Side-chain requirements of a minibinder against allene oxide cyclase

The target is an allene oxide cyclase from Actinomycetes, possibly a single domain of the protein. Its binding site is a face of β-strands with exposed aliphatic and aromatic side chains, bordered by polar residues and loops. The binder is a helical protein of 93 residues.

Target sequence: MAAVAAVGALGLTAVAAGSARAAAQTDSFRITQDVTGDVFTCAAPLGNLTVTQGSITMSQNMTIDGQGIFHVTGTIVPHNVTLVDASGGTYTVSGASWFGGKAVDENNPLVFTETDHFVLHSSTGGVAGKVQMVSHSSPGSTFTFDLGSCEQPQG

Starting binder sequence: FIKLFFFANLVVFLERVTEKYISEPEATEDVKEGLRTVRRVSRILVKFLKELYDYVKALGDDNAPRQLRQTDELISQTKALIKQIEDYLEANS

Structure prediction before any mutation:
């Protein structure tokens, strides 16, 4: 029974009020969410995969730093996630997602990078596919906010 | 996987920082500057969430109805936070 019970490992100082005016504000979040029924739309060449059971755990740190810039970093890890394709094929998934970002100004809302590295394992054994996704948004360029897109490795 | 729950955690973070500042016994310049910073980040988040809303709508996949509702909720919550900060700053200007 490996319950990670990091109950609000919040890295905040409760009585820093009235201290240095540039004091950072930091908080941490760890949350596990059931993802049964979600559709995984980024699994080429397999097409859409529907989650039949499982959960994800997100660990996330957020900071407003001493100069007033917002930062986030975090990871997402699947737990016992199984999926089915349209033909009834079944899969499990391993891997992780990492992300980081910052808010720069009101006209360029978020510099955000997410890297996904997931491996799909077929029920008949072996690797059925990979999801490698890099999404990026930055100030001053046209963006696609790319929560569901992926890049297939060449080869 | 659409990761809207990390934006929900961001809204909770902004609410927690706001409550910390508003609970100070005096509206010092440090308190007001902290709240202006939270307001700025919150405005950036609203703009980002509106772009996310349009993106999810354009995709129109099986997740879209739920994700659009969740995104609207986050926008509404964040706008309410901005108004709370604006009311505080106006009252203590």
């Amino acid at each position: 029974m490996a319950a990670v019970a990091a109950v609000g490992a919040l890295g905040l100082t409760a009585v820093a009020a009235g201290s240095a005016r540039a004091a950072a504000q930091t908080d941490s979040f760890r949350i596990t969410q059931d993802v049964t029924g979600d559709v995984f739309t980024c699994a080429a060449p397999l097409g859409n995969l529907t989650v039949t059971q499982g959960s994800i755990t997100m660990s996330q740190n957020m900071t407003i730093d001493g100069q007033g810039i917002f930062h986030v970093t975090g990871t997402i890890v699947p737990h016992n996630v199984t999926l089915v394709d349209a033909s009834g094929g079944t899969y499990t998934v391993s891997g992780a997602s990492w992300f980081g970002g910052k808010a720069v100004d009101e006209n360029n809302p978020l510099v955000f990078t997410e890297t996904d590295h997931f491996v799909l394992h077929s029920s008949t054994g072996g690797v059925a596919g990979k999801v490698q996704m890099v999404s990026h948004s930055s100030p001053g360029s046209t963006f696609t906010f790319d929560l569901g897109s992926c890049e297939q490795p060449q080869g | 996987f659409i990761k809207l729950f990390f934006f929900a955690n961001l809204v909770v973070f902004l609410e927690r920082v706001t409550e910390k500042y508003i609970s100070e016994p005096e509206a010092t310049e440090d308190v007001k500057e902290g709240l202006r910073t939270v307001r700025r980040v919150s405005r950036i988040l609203v703009k980002f969430l509106k772009e996310l809303y349009d993106y999810v709508k354009a995709l129109g996949d099986d997740n879209a109805p739920r994700q659009l509702r969740q995104t609207d909720e986050l926008i509404s919550q964040t706008k309410a936070l901005i108004k709370q900060i604006e009311d505080y700053l106006e009252a203590n200007s």

In the starting design, helix 1 lies across the strands, meeting the target's F29, M58, Q60, M62, F70 and F112. Helix 2 reaches the target's F70, L110 and F145, while the loop into helix 3 lies against the target's V39 and T41. All structures and binding effects described here, however plausible, are computed and have not been measured. Each design is made from, and compared with, the best so far, called the working design.

1. Mutating L to S at position 14 and V to W at position 38 is expected to reduce affinity greatly. The original residues, in helices 1 and 2, only graze the target's I64, and the variant cannot be placed reliably on the target. Losing a hydrophobic side chain or adding a bulky one may disturb packing between the helices, but the two effects cannot be separated. Neither mutation is kept.

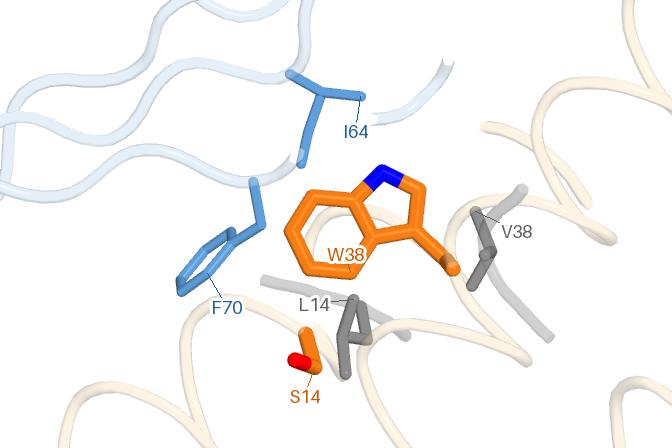
L to S at position 14 and V to W at position 38, with old side chains gray, new ones orange, and the target's I64 and F70 blue. These views use one predicted model apiece and draw its polar contacts as dashes; some don't hold up in repeat predictions, and the text doesn't count them.

2. With E to R at position 51, predicted affinity is essentially unchanged. This helix 2 glutamate has no stable partner, and arginine only brushes the target's P109, S141, T142 and F143, while the binder's F5 loses contact with the target's I56. The starting sequence remains the working design.

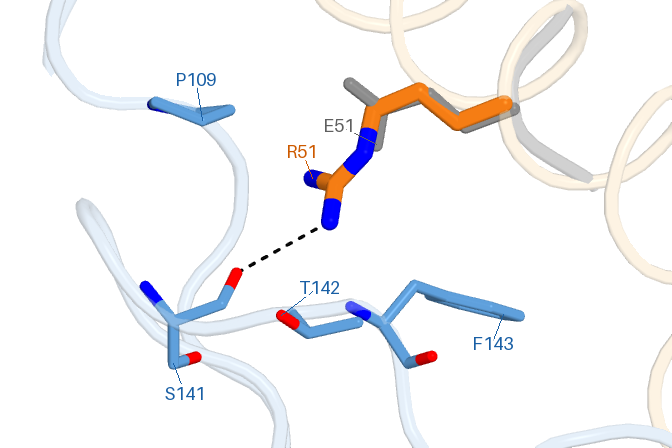
E to R at position 51, with the target's P109, S141, T142 and F143.

3. Pairing F to M at position 13 with K to W at position 20 decreases predicted affinity. In helix 1, F13 rests against the target's D27, F29, M62, T63, I64 and F70, whereas K20 scarcely reaches the target's Q25. The variant has no dependable binding geometry and is set aside. Loss of the broad aromatic ring is the likelier cause, although the tryptophan may contribute.

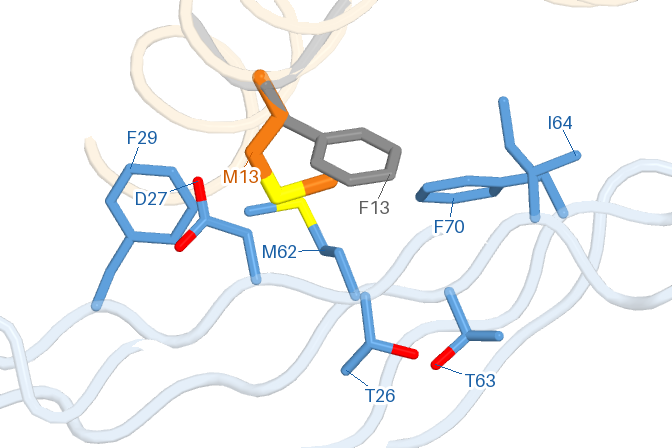
F to M at position 13, overlaid on the working design's pose, with target residues including F29, M62, I64 and F70.

4. Changing R to K at position 43 leaves the modelled interface about as good as before. The helix 2 arginine has only marginal contact with the target's E106, and lysine keeps the charge without finding a steady partner. Little seems to be at stake, and arginine stays.

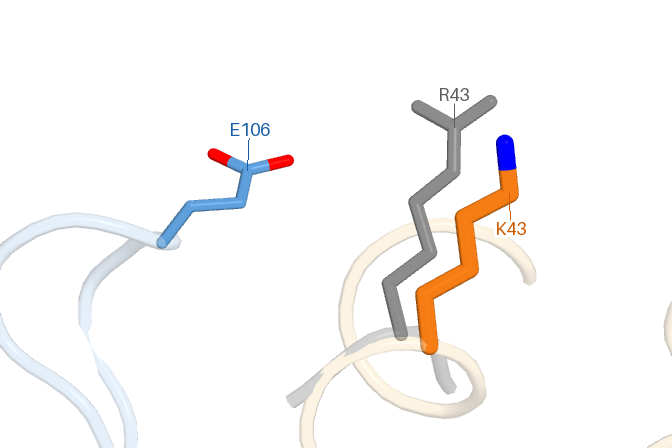
R to K at position 43, with the target's E106.

5. When L to R at position 14 is introduced alone, predicted affinity decreases sharply. No reliable bound arrangement emerges, and leucine's faint contact with the target's I64 does not explain so large a loss. Together with design 1, this suggests that the position needs a hydrophobic residue, perhaps to support the binder's own fold. Leucine is retained.

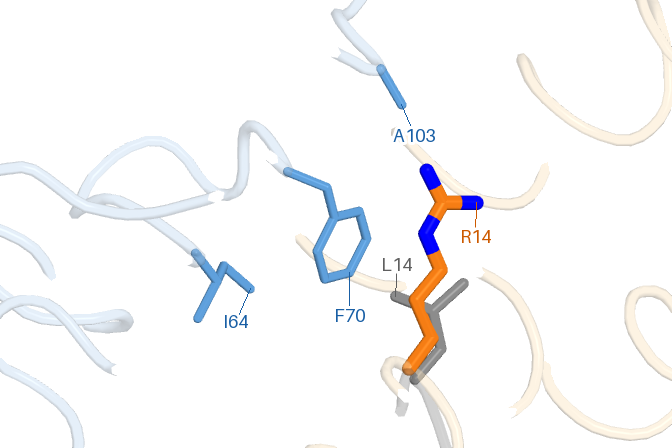
L to R at position 14, with the target's I64, F70 and A103.

6. Mutating L to I at position 10 is expected to enhance affinity greatly. Both isomers sit in helix 1 against the target's M62 and F70, but new contacts appear elsewhere: the binder's F7, I44 and E51 meet the target's F112, L110 and F143, respectively. Isoleucine branches closer to the backbone, and this shape may let both helices settle more closely onto the strands. This becomes the working design.

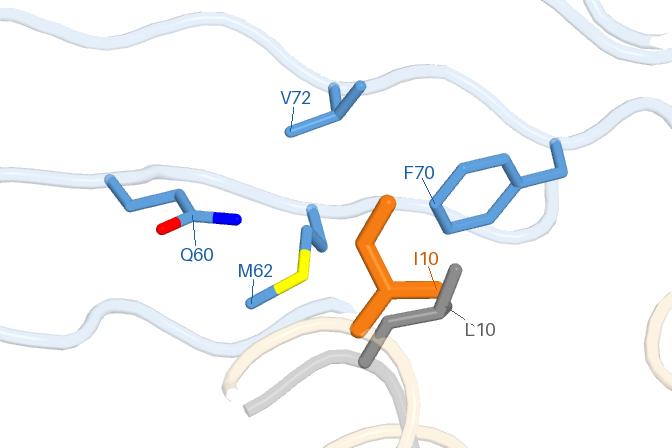
L to I at position 10, with the target's Q60, M62, F70 and V72.

7. With D to V at position 62, the modelled interface improves. The aspartate, in the loop before helix 3, lies against the target's V39 and hydrogen-bonds to its N48. Valine keeps only the V39 contact, and the binder's F6 parts from the target's M58. A nonpolar neighbour for V39 may be worth more than the lost hydrogen bond. The mutation is carried forward.

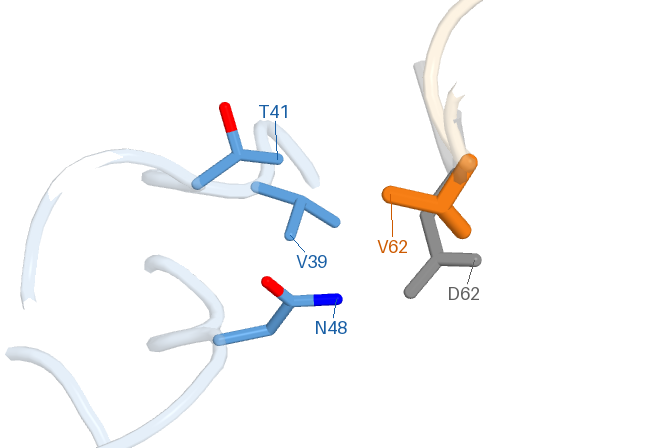
D to V at position 62, with the target's V39, T41 and N48.

8. In this new background, E to R at position 51 has no appreciable effect on predicted affinity. Glutamate's packing against the target's F143 gives way to a hydrogen bond from arginine to the backbone of the target's S141, and the binder's K3 gains contact with the target's L147. The exchange appears roughly even and is not adopted.

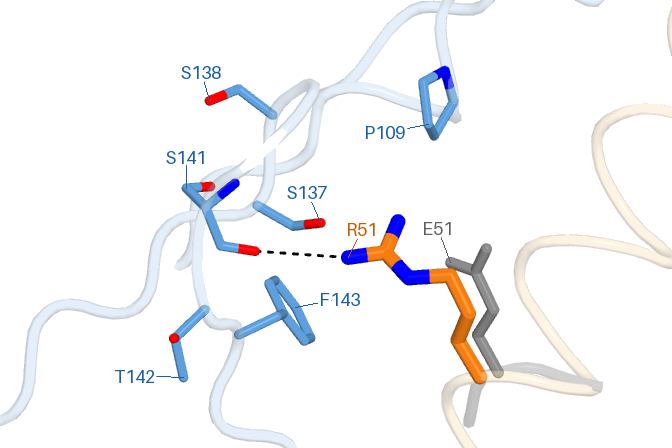
E to R at position 51, with target residues including P109, S141 and F143.

9. Changing Q to N at position 67 is expected to leave affinity much the same. Neither amide makes a lasting contact with the target from this helix 3 position, which probably explains why shortening the side chain matters little. The working design is unaltered.

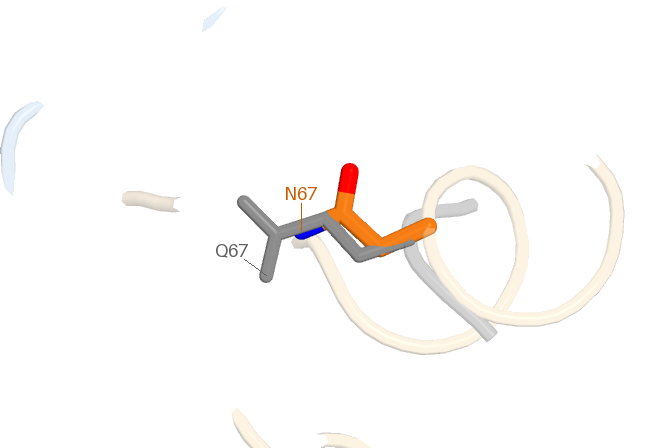
Q to N at position 67, with no target residue near enough to be drawn.

10. After R to N at position 40, predicted affinity holds steady. From helix 2, arginine hydrogen-bonds to the target's backbone at G68 and V104, while the shorter asparagine keeps only the bond to V104. The positive charge and the G68 bond therefore seem dispensable, but removing them brings no advantage, and arginine stays.

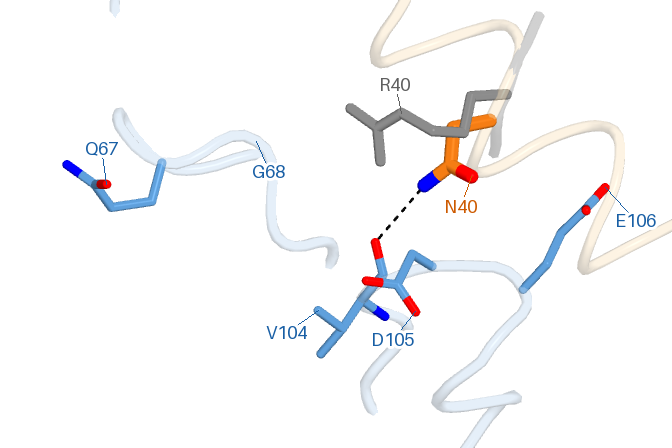
R to N at position 40, with target residues including G68, V104 and D105.

11. Combining V to I at position 41 with E to R at position 51 makes no clear difference to predicted affinity. Isoleucine keeps valine's contact with the target's F70 and extends to its I64, whereas arginine gives up the target's F143 and merely skims its P109. The binder's E33 and D61 gain the target's R21 and T41, respectively, while the binder's Y21 leaves the target's Q25. These changes may offset each other, and neither mutation is kept.

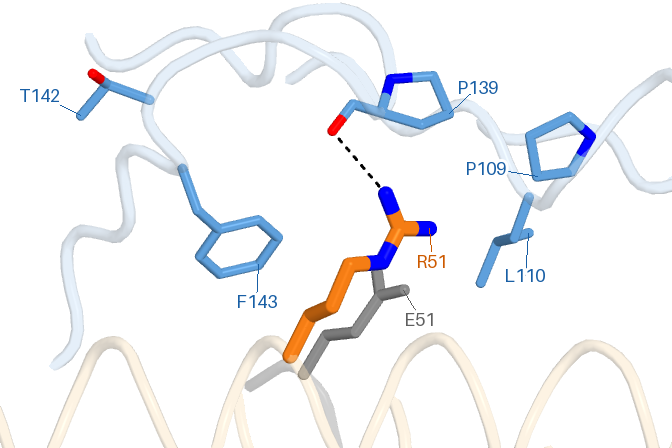
E to R at position 51, with target residues including P109, L110 and F143.

12. With F to I at position 7 and E to W at position 29, the modelled interface neither improves nor deteriorates. Position 7 loses its contact with the target's F112, and position 29 in helix 2 has no steady partner before or after. The binder's Y55 gains the target's L147, while the binder's F6 stops packing against the target's Q60 and V72. The ring at position 7 seems inessential in this pairing, which is not carried forward.

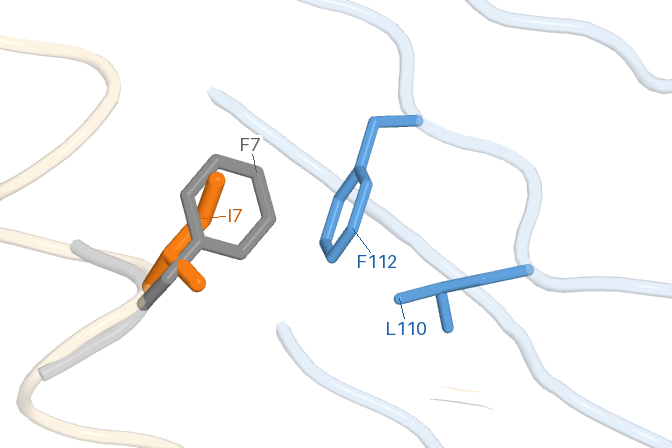
F to I at position 7, with the target's L110 and F112.

13. Together, I to Y at position 10 and Y to F at position 55 are expected to reduce affinity. Y10 keeps the target's F70 but trades its M62 for L110. At position 55, phenylalanine keeps the target's F145 and gains its L147, but loses F143 and the hydrogen bond to the F145 backbone. Among other shifts, the binder's F6 loses its packing and backbone hydrogen bond with the target's Q60. A large, polar ring at position 10 may displace helix 1, though neither mutation is tested alone. Both are discarded.

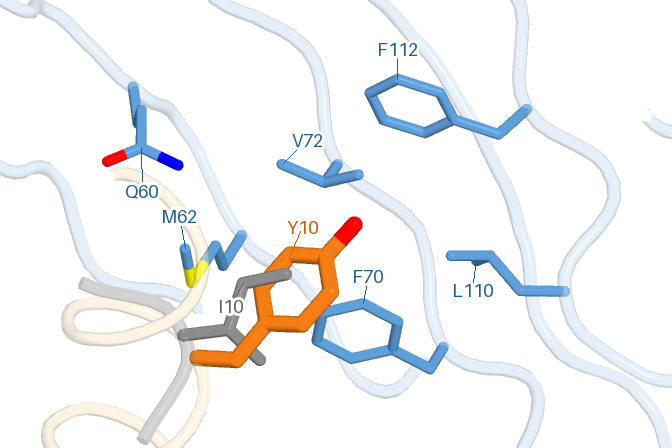
I to Y at position 10, with target residues including Q60, M62, F70 and L110.

14. Pairing F to V at position 6 with Y to W at position 55 increases predicted affinity. In helix 1, valine gives up the target's V72 but preserves packing with its Q60, F99 and F112, as well as the backbone hydrogen bond to Q60. In helix 2, tryptophan covers the target's F145 and L147, forgoing tyrosine's F143 contact and its hydrogen bond to the F145 backbone. The binder's D61 gains the target's T41, while the binder's F13 and L52 leave the target's F29 and F145, respectively. A smaller residue may fit the strands more easily, and a broader ring may suit the hydrophobic loop, but the credit belongs to the pair. Both enter the working design.

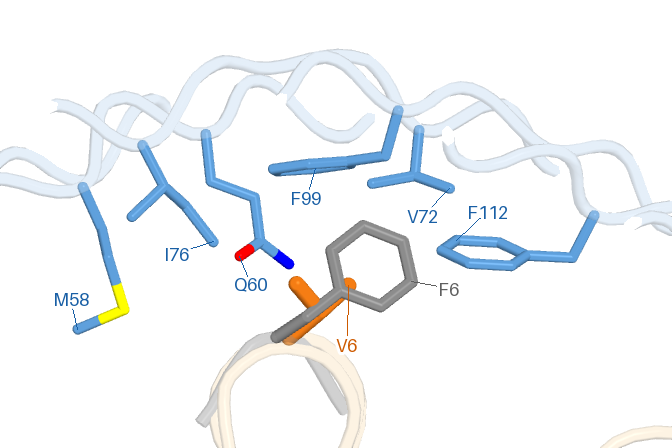
F to V at position 6, with target residues including Q60, V72, F99 and F112.

15. With E to R at position 51 and Q to N at position 67, predicted affinity stays level. Where glutamate hardly reaches the target's S141, arginine hydrogen-bonds to its backbone and lies against the target's P109. Position 67 still has no partner. The binder's R43 and K47 also engage the target's E106, while the binder's Y21 loses the target's Q25. The added contacts bring no evident benefit, and the pair is not adopted.

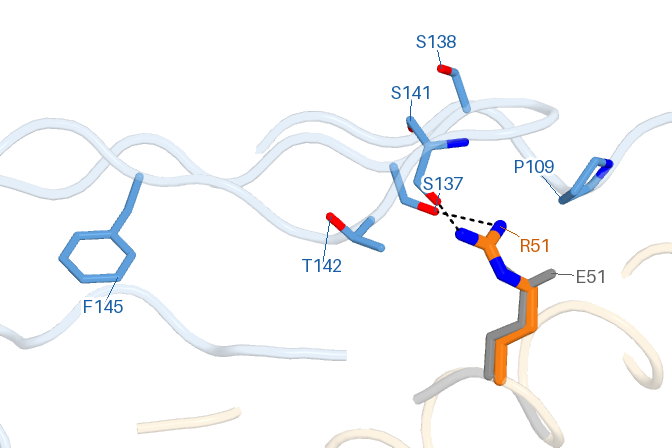
E to R at position 51, with target residues including P109, S141 and F145.

16. Mutating Y to F at position 21 and L to S at position 52 is expected to have little effect on affinity. Either ring at position 21 rests on the target's Q25, suggesting that the hydroxyl is unnecessary. The binder's L52 has no stable target contact in this background, and serine only grazes the target's F143. The salt bridge from the binder's K3 to the target's E114 disappears without obvious cost. The working design stands.

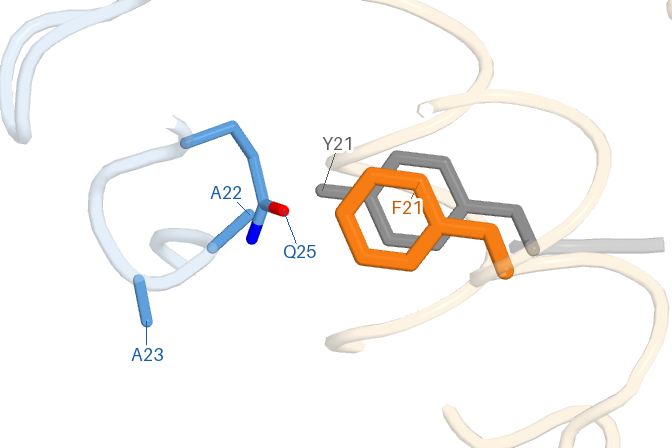
Y to F at position 21, with the target's A22, A23 and Q25.

17. Made alone in this working design, E to R at position 51 leaves predicted affinity about the same. Arginine replaces a glancing contact with a hydrogen bond to the backbone of the target's S141 and packing against its P109, and the binder's R43 and K47 again engage the target's E106. Such polar contacts may do little more than replace interactions with water. Glutamate is retained.

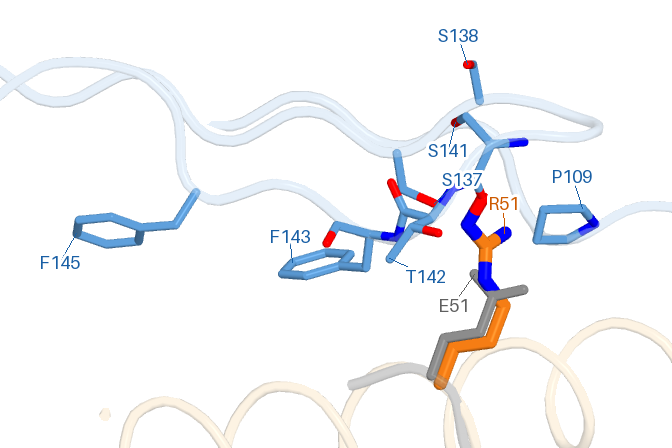
E to R at position 51, with target residues including P109, S137, S141 and F143.

The best design overall is design 14, whose predicted affinity is far above that of the start and whose interface is modelled with confidence. It carries F to V at position 6, L to I at position 10, Y to W at position 55 and D to V at position 62.

Final binder sequence: FIKLFVFANIVVFLERVTEKYISEPEATEDVKEGLRTVRRVSRILVKFLKELYDWVKALGDVNAPRQLRQTDELISQTKALIKQIEDYLEANS

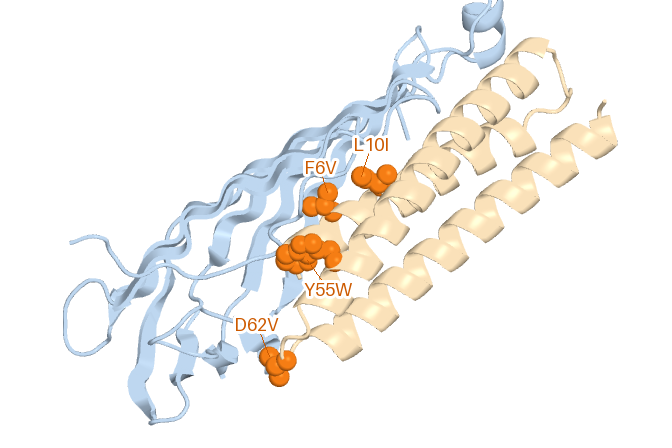
The final complex, with the target pale blue, the binder pale orange, and side chains that differ from the start as orange spheres.

Against this target, the predictions favor a closely fitted hydrophobic face on helix 1. They prefer isoleucine to leucine at position 10, against the target's M62 and F70, and support keeping leucine at position 14 and, less certainly, phenylalanine at position 13. Valine at position 6 is favored in combination with tryptophan at position 55, which covers the target's F145 and L147. A small nonpolar residue is preferred at position 62, beside the target's V39. The binder's F5, V41, I44 and F48 complete the modelled hydrophobic surface, and its N9 and R16, neither of them varied, make polar contacts with the target's Q60 and D27.

The predictions argue against a charged residue at position 14. On the weaker evidence of paired mutations, they also disfavor serine there, tyrosine at position 10, methionine at position 13 and tryptophan at positions 20 and 38. The polar exchanges at positions 40, 43, 51 and 67 are tolerated but bring no predicted gain, even when they add hydrogen bonds, so the shape of the nonpolar side chains appears to matter more than extra contacts at the rim.